# Minibinder substitutions against the ancillary SecYEG translocon subunit

The target is the ancillary SecYEG translocon subunit from Gammaproteobacteria.

Target sequence: MSTYQTDDEQVEAIKKWWKENGRSVVGGIVLGFLVIGGWQGWQSYQRNQGEAASIVFDSMRQSVASGDFDRALEAGTRLIGDYSGTAYASFAGLEMAKLAYQRGEKSVARNHLQRVVDAAPDKALRELARLRLGQLLLDMKELDALDSLLGTATLSAFAGEFAVLRGDLLVARGDVDGARRAYEEALGKGVDDETLVRMKLVDVGGGSAAS

Starting binder sequence: DEEELEEFRRSPGYEAARREARRQGEPDADDETVYRRHLESLRENMPPVKSPKGQDEDRLRRREERR

All structures are computer models, and the effects on binding are predicted from them rather than measured.

## Design 1: H to F at position 38, R to Y at position 59

Together these substitutions are expected to help greatly, and the design becomes the parent sequence. Binder H38 hydrogen-bonds to target D122, whereas F38 lies against the nonpolar target residues F91 and L125. Binder R59 has no stable partner, but Y59 rests on target L196, M199 and K200 and hydrogen-bonds to D203. Both rings plausibly bury hydrophobic surface, though their contributions cannot be separated.

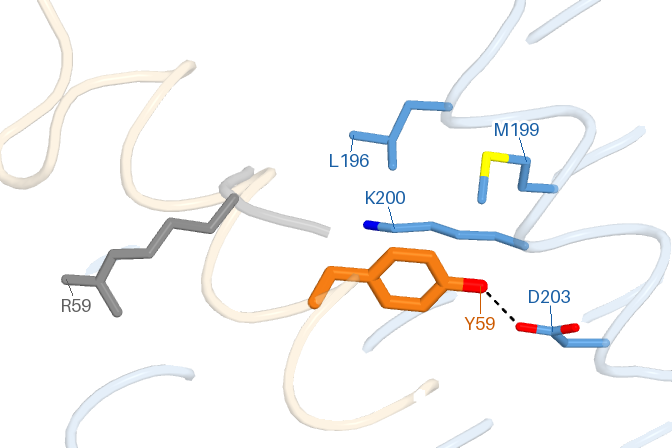
R to Y at position 59 beside target L196, M199, K200 and D203, with the old side chain gray, the new one orange and target residues blue. Dashes in these pictures mark polar contacts in a single prediction; some don't hold up in repeat predictions, and the text doesn't count them.

## Design 2: L to F at position 42, D to G at position 56

This pair is expected to hurt and is not kept. Binder F42 retains target F91 and L125 while trading A124 for L94 and L128. Glycine removes a negative charge near target D193 but nearly loses contact with L196. The contacts give no clear explanation, although glycine may destabilize the binder's fourth helix.

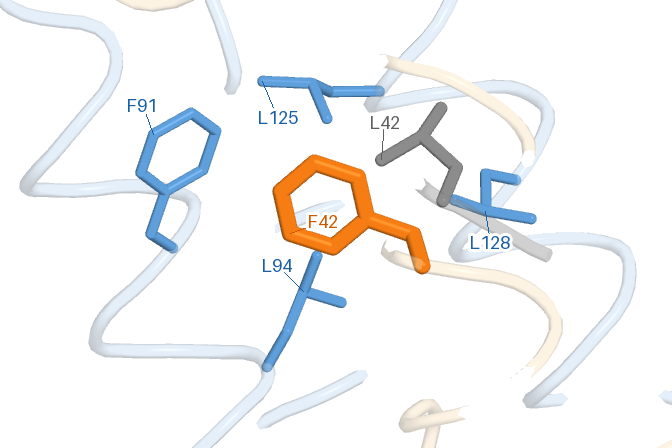
L to F at position 42 among target F91, L94, L125 and L128.

## Design 3: R to Q at position 43, Y to Q at position 59

The two glutamines are expected to hurt, so the parent sequence stands. Binder Q43 still touches target F158 but lacks arginine's salt bridge to E161 and hydrogen bond to the A157 backbone. Binder Q59 holds none of the tyrosine's contacts. Either loss could account for the result.

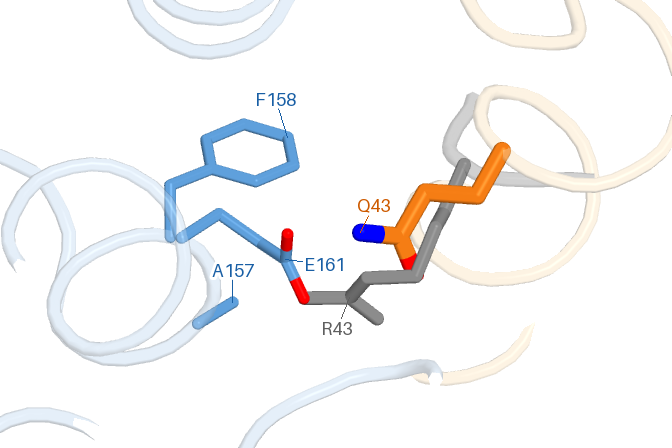
R to Q at position 43 near target A157, F158 and E161.

## Design 4: E to K at position 4, Y to W at position 59

These substitutions are expected to hurt and are dropped. Binder K4 loses the glutamate's contact with target L155. Binder W59 stays against target L196 and K200 but gives up M199 and the hydrogen bond to D203, while binder L60 and R63 also leave M199. The larger ring may fit this surface less well.

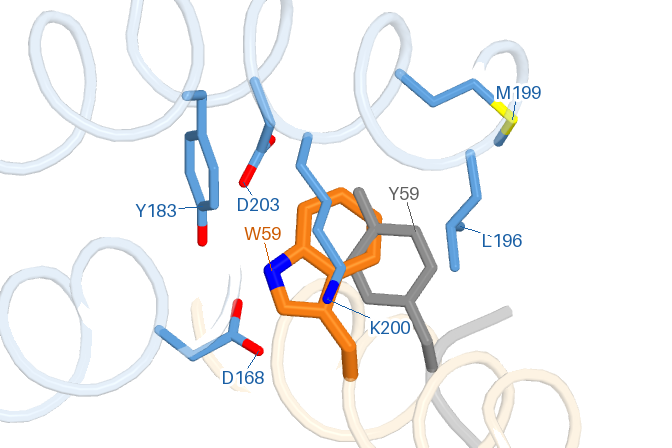
Y to W at position 59 with target L196, M199, K200 and D203.

## Design 5: R to L at position 23

On its own, this substitution is expected to hurt, and arginine stays. Binder R23, in the second helix, forms a salt bridge with target D58, whereas the shorter, uncharged leucine finds no lasting partner. Loss of the charge pair is the likely cost.

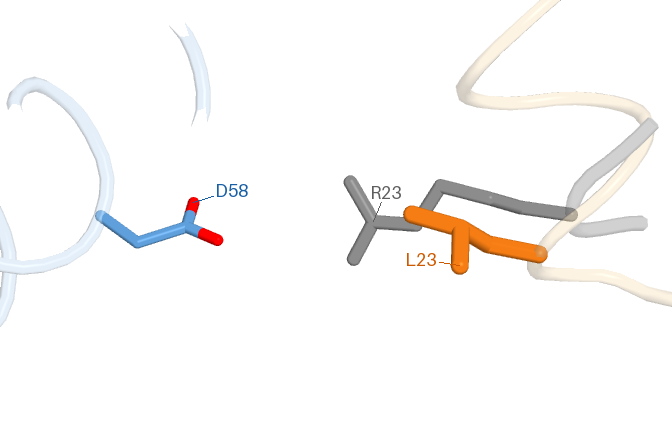
R to L at position 23 opposite target D58.

## Design 6: P to N at position 12, L to F at position 39

The combination is expected to hurt greatly and is discarded. Binder P12 sits against target T86, A87 and P121; asparagine replaces this packing with hydrogen bonds to the target's G85 backbone and D122. Binder F39 engages target A124, L155, A157 and F158 more fully than leucine does. Added contact is evidently not enough, perhaps because the rigid proline positions the second helix.

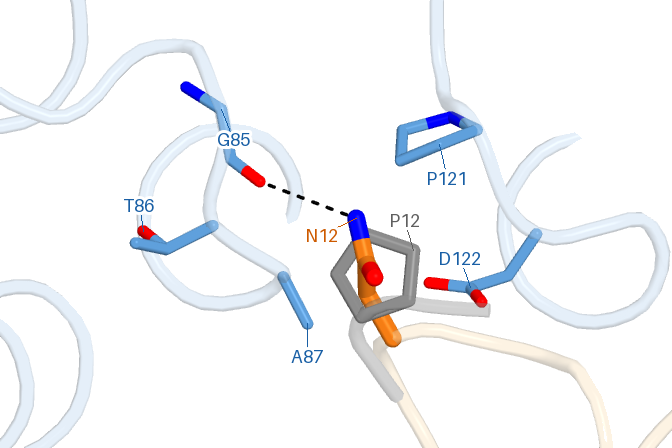
P to N at position 12 beside target G85, T86, A87, P121 and D122.

## Design 7: S to Q at position 11, R to S at position 19, Y to E at position 59

Taken together, the three are expected to hurt, and none is retained. Binder Q11 hydrogen-bonds to the target K123 backbone instead of D122. Binder S19 loses arginine's hydrogen bonds to target G50 and Y88. Binder E59 abandons the tyrosine's site, where a carboxylate probably suits neither the target's nonpolar L196 and M199 nor its acidic D203.

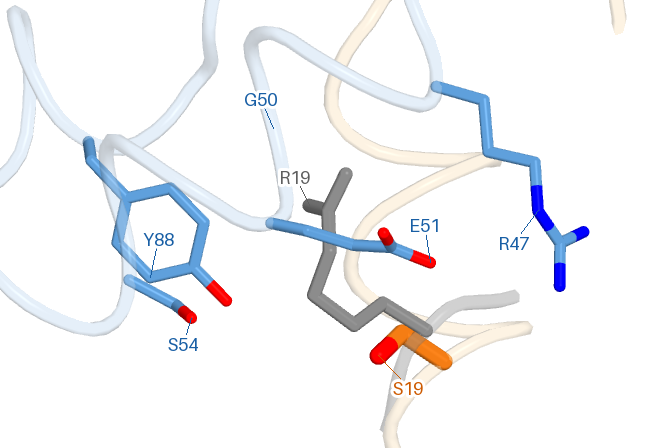
R to S at position 19 near target G50, E51 and Y88.

## Design 8: A to P at position 16, R to K at position 19

This design is expected to hurt binding substantially, leaving the parent sequence unchanged. Binder A16 rests on target Y88, which proline only grazes. Binder K19 keeps the positive charge but loses target G50, E51 and Y88. Proline may distort the second helix, and lysine may be unable to reproduce arginine's hydrogen bonding.

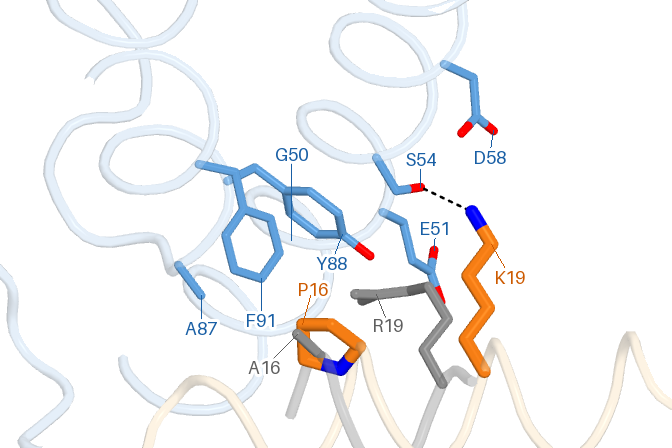
A to P at position 16 and R to K at position 19 with target G50, E51, Y88 and F91.

## Design 9: E to Q at position 15, M to R at position 46, V to I at position 49

These substitutions are expected to hurt and are not carried forward. Binder M46 covers target F57, F91, L94 and L128; arginine leaves that hydrophobic patch for a salt bridge with target D192, probably a poor exchange. Binder I49 keeps target Y101 but swaps A97 and L113 for L136. Position 15 loses only marginal contacts.

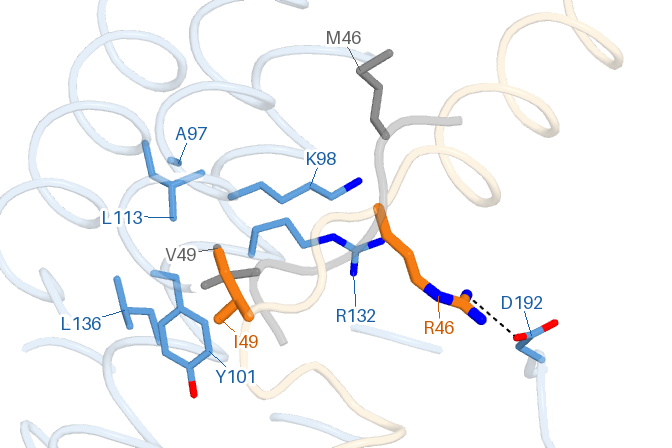
M to R at position 46 and V to I at position 49 near target A97, Y101, L136 and D192.

## Design 10: S to K at position 11, A to I at position 16

Enlarging both side chains is expected to hurt, so neither substitution is adopted. Binder K11 still touches target D122 but loses serine's hydrogen bond. Binder I16 contacts target Y88 as alanine does, yet binder P12 leaves target T86 and A87. The extra bulk may displace the start of the second helix.

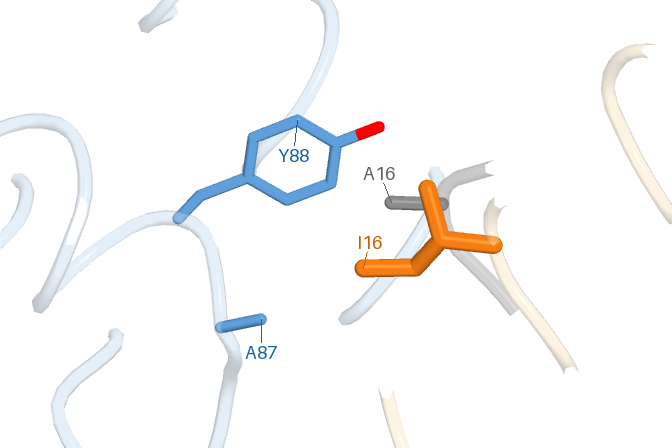
A to I at position 16 beside target A87 and Y88.

## Design 11: M to F at position 46

Phenylalanine at this loop position is expected to help and enters the parent sequence. Like methionine, it contacts target F57, F91, L94 and L128, and its backbone hydrogen-bonds to R132. Since the partners are unchanged, the benefit may come from a rigid aromatic ring filling the patch better, although contacts elsewhere also shift.

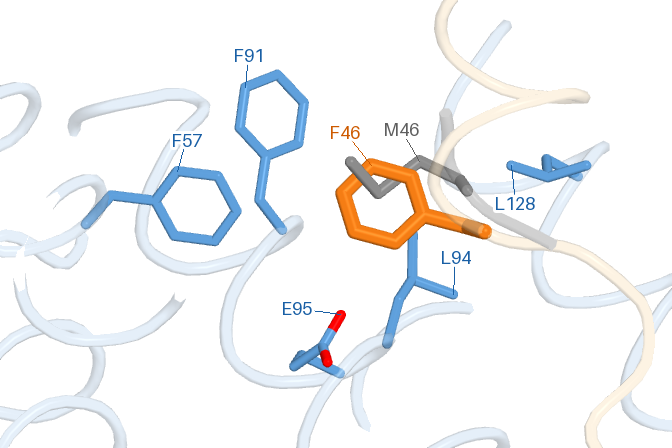
M to F at position 46 among target F57, F91, L94 and L128.

## Design 12: R to M at position 23, L to V at position 42, N to Y at position 45

Relative to the new parent sequence, this set is expected to hurt and is dropped. Binder M23 loses the salt bridge to target D58, echoing design 5, and a hydrogen bond to S54. The smaller binder V42 keeps target L125 and L128 but loses F91 and A124. New packing by binder Y45 on target F57, F91 and L94 apparently does not compensate.

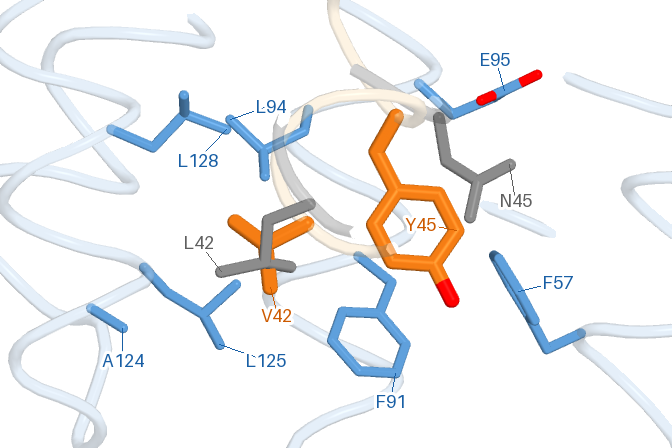
L to V at position 42 and N to Y at position 45 with target F57, F91, L94, L125 and L128.

## Design 13: E to R at position 15

The charge reversal is expected to make little difference, and glutamate remains. Binder E15 touches target R47, whereas R15 touches the adjacent Q46. Neither forms a salt bridge, suggesting that charge matters little here.

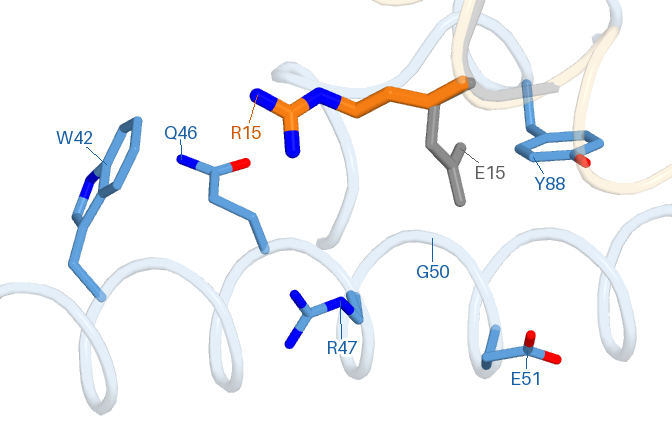
E to R at position 15 near target Q46 and R47.

## Design 14: E to D at position 7, V to M at position 49, D to G at position 56

No appreciable change is expected, and the parent sequence is retained. Either acid at position 7 only brushes target K123. Binder M49 keeps target A97 and Y101 while exchanging K98 and L136 for L113. Binder G56 again removes the charge near target D193 and most contact with L196. Its presence in a neutral design hints that F42 is the liability in design 2, though neither is tested alone.

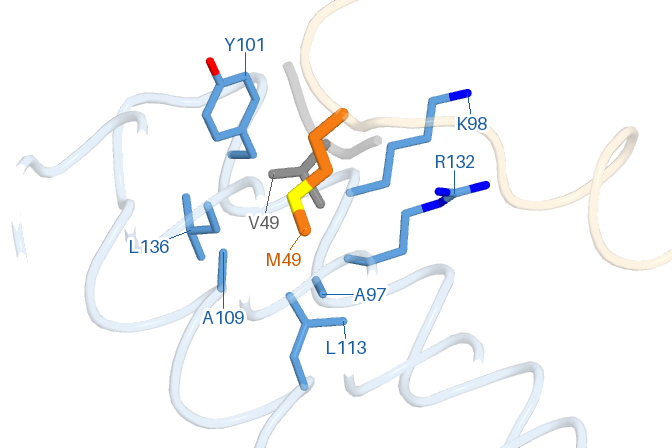
V to M at position 49 among target A97, K98, Y101, L113 and L136.

## Design 15: P to E at position 48, V to L at position 49, R to K at position 63

Jointly these substitutions are expected to help, and all three join the parent sequence. Binder L49 meets the same target residues as valine: A97, K98, Y101 and L136. Binder E48 keeps target Q135 but releases R132, and binder K63 loses arginine's salt bridge to target D203. Meanwhile, the backbones of binder N45 and P47 gain hydrogen bonds to target K98 and R132, respectively. A better-seated loop may outweigh the losses, but no single substitution can be credited.

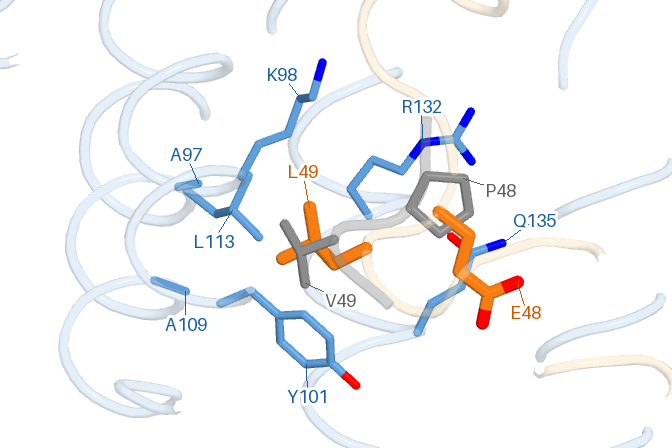
P to E at position 48 and V to L at position 49 beside target A97, K98, Y101, R132 and Q135.

## Design 16: F to D at position 46

Aspartate is expected to hurt severely, so phenylalanine stays. Binder D46 forms a salt bridge with target R132 but forfeits the ring's packing against F91, L94, E95 and L128. The neighboring backbone hydrogen bonds to target K98 and R132 also disappear. As in design 9, a charge pair seems unable to replace hydrophobic burial.

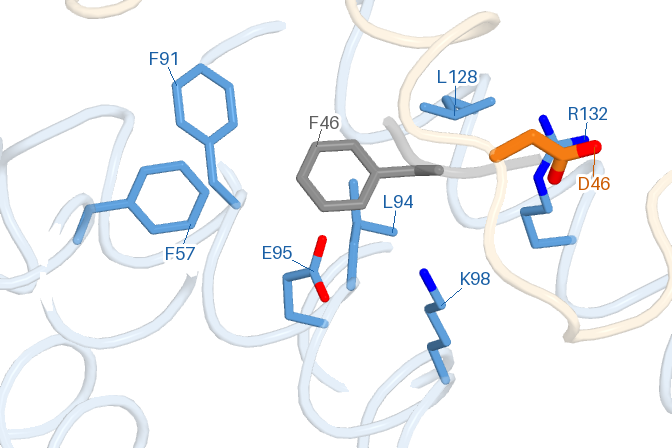
F to D at position 46 with target F91, L94, E95, L128 and R132.

## Final design and target preferences

Design 15 is the best overall, with predicted binding far better than that of the starting sequence. Its substituted residues are F38, F46, E48, L49, Y59 and K63.

Final binder sequence: DEEELEEFRRSPGYEAARREARRQGEPDADDETVYRRFLESLRENFPELKSPKGQDEDYLRRKEERR

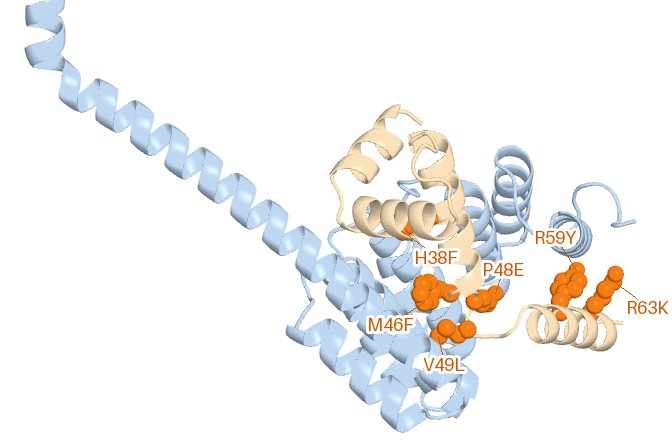
The final complex, with the target pale blue, the binder pale orange and side chains that differ from the start as orange spheres.

The predictions favor a hydrophobic center in which binder F38, L42 and F46 cover target F91, L94, L125 and L128. The evidence is clearest at position 46, where phenylalanine outperforms methionine and designs with charged residues fare worse. Farther along the binder, the favored designs place an aliphatic residue at position 49 against target Y101, and tyrosine at position 59 against target L196, M199 and K200.

Around this center, the predictions favor binder R23 paired with target D58. Combined substitutions also support keeping binder R19 for hydrogen bonds to target G50 and Y88, binder R43 for target E161, and the compact binder residues S11, P12 and A16. They argue against proline or bulk at position 16, resizing binder L42, and trading nonpolar packing for a salt bridge at position 46.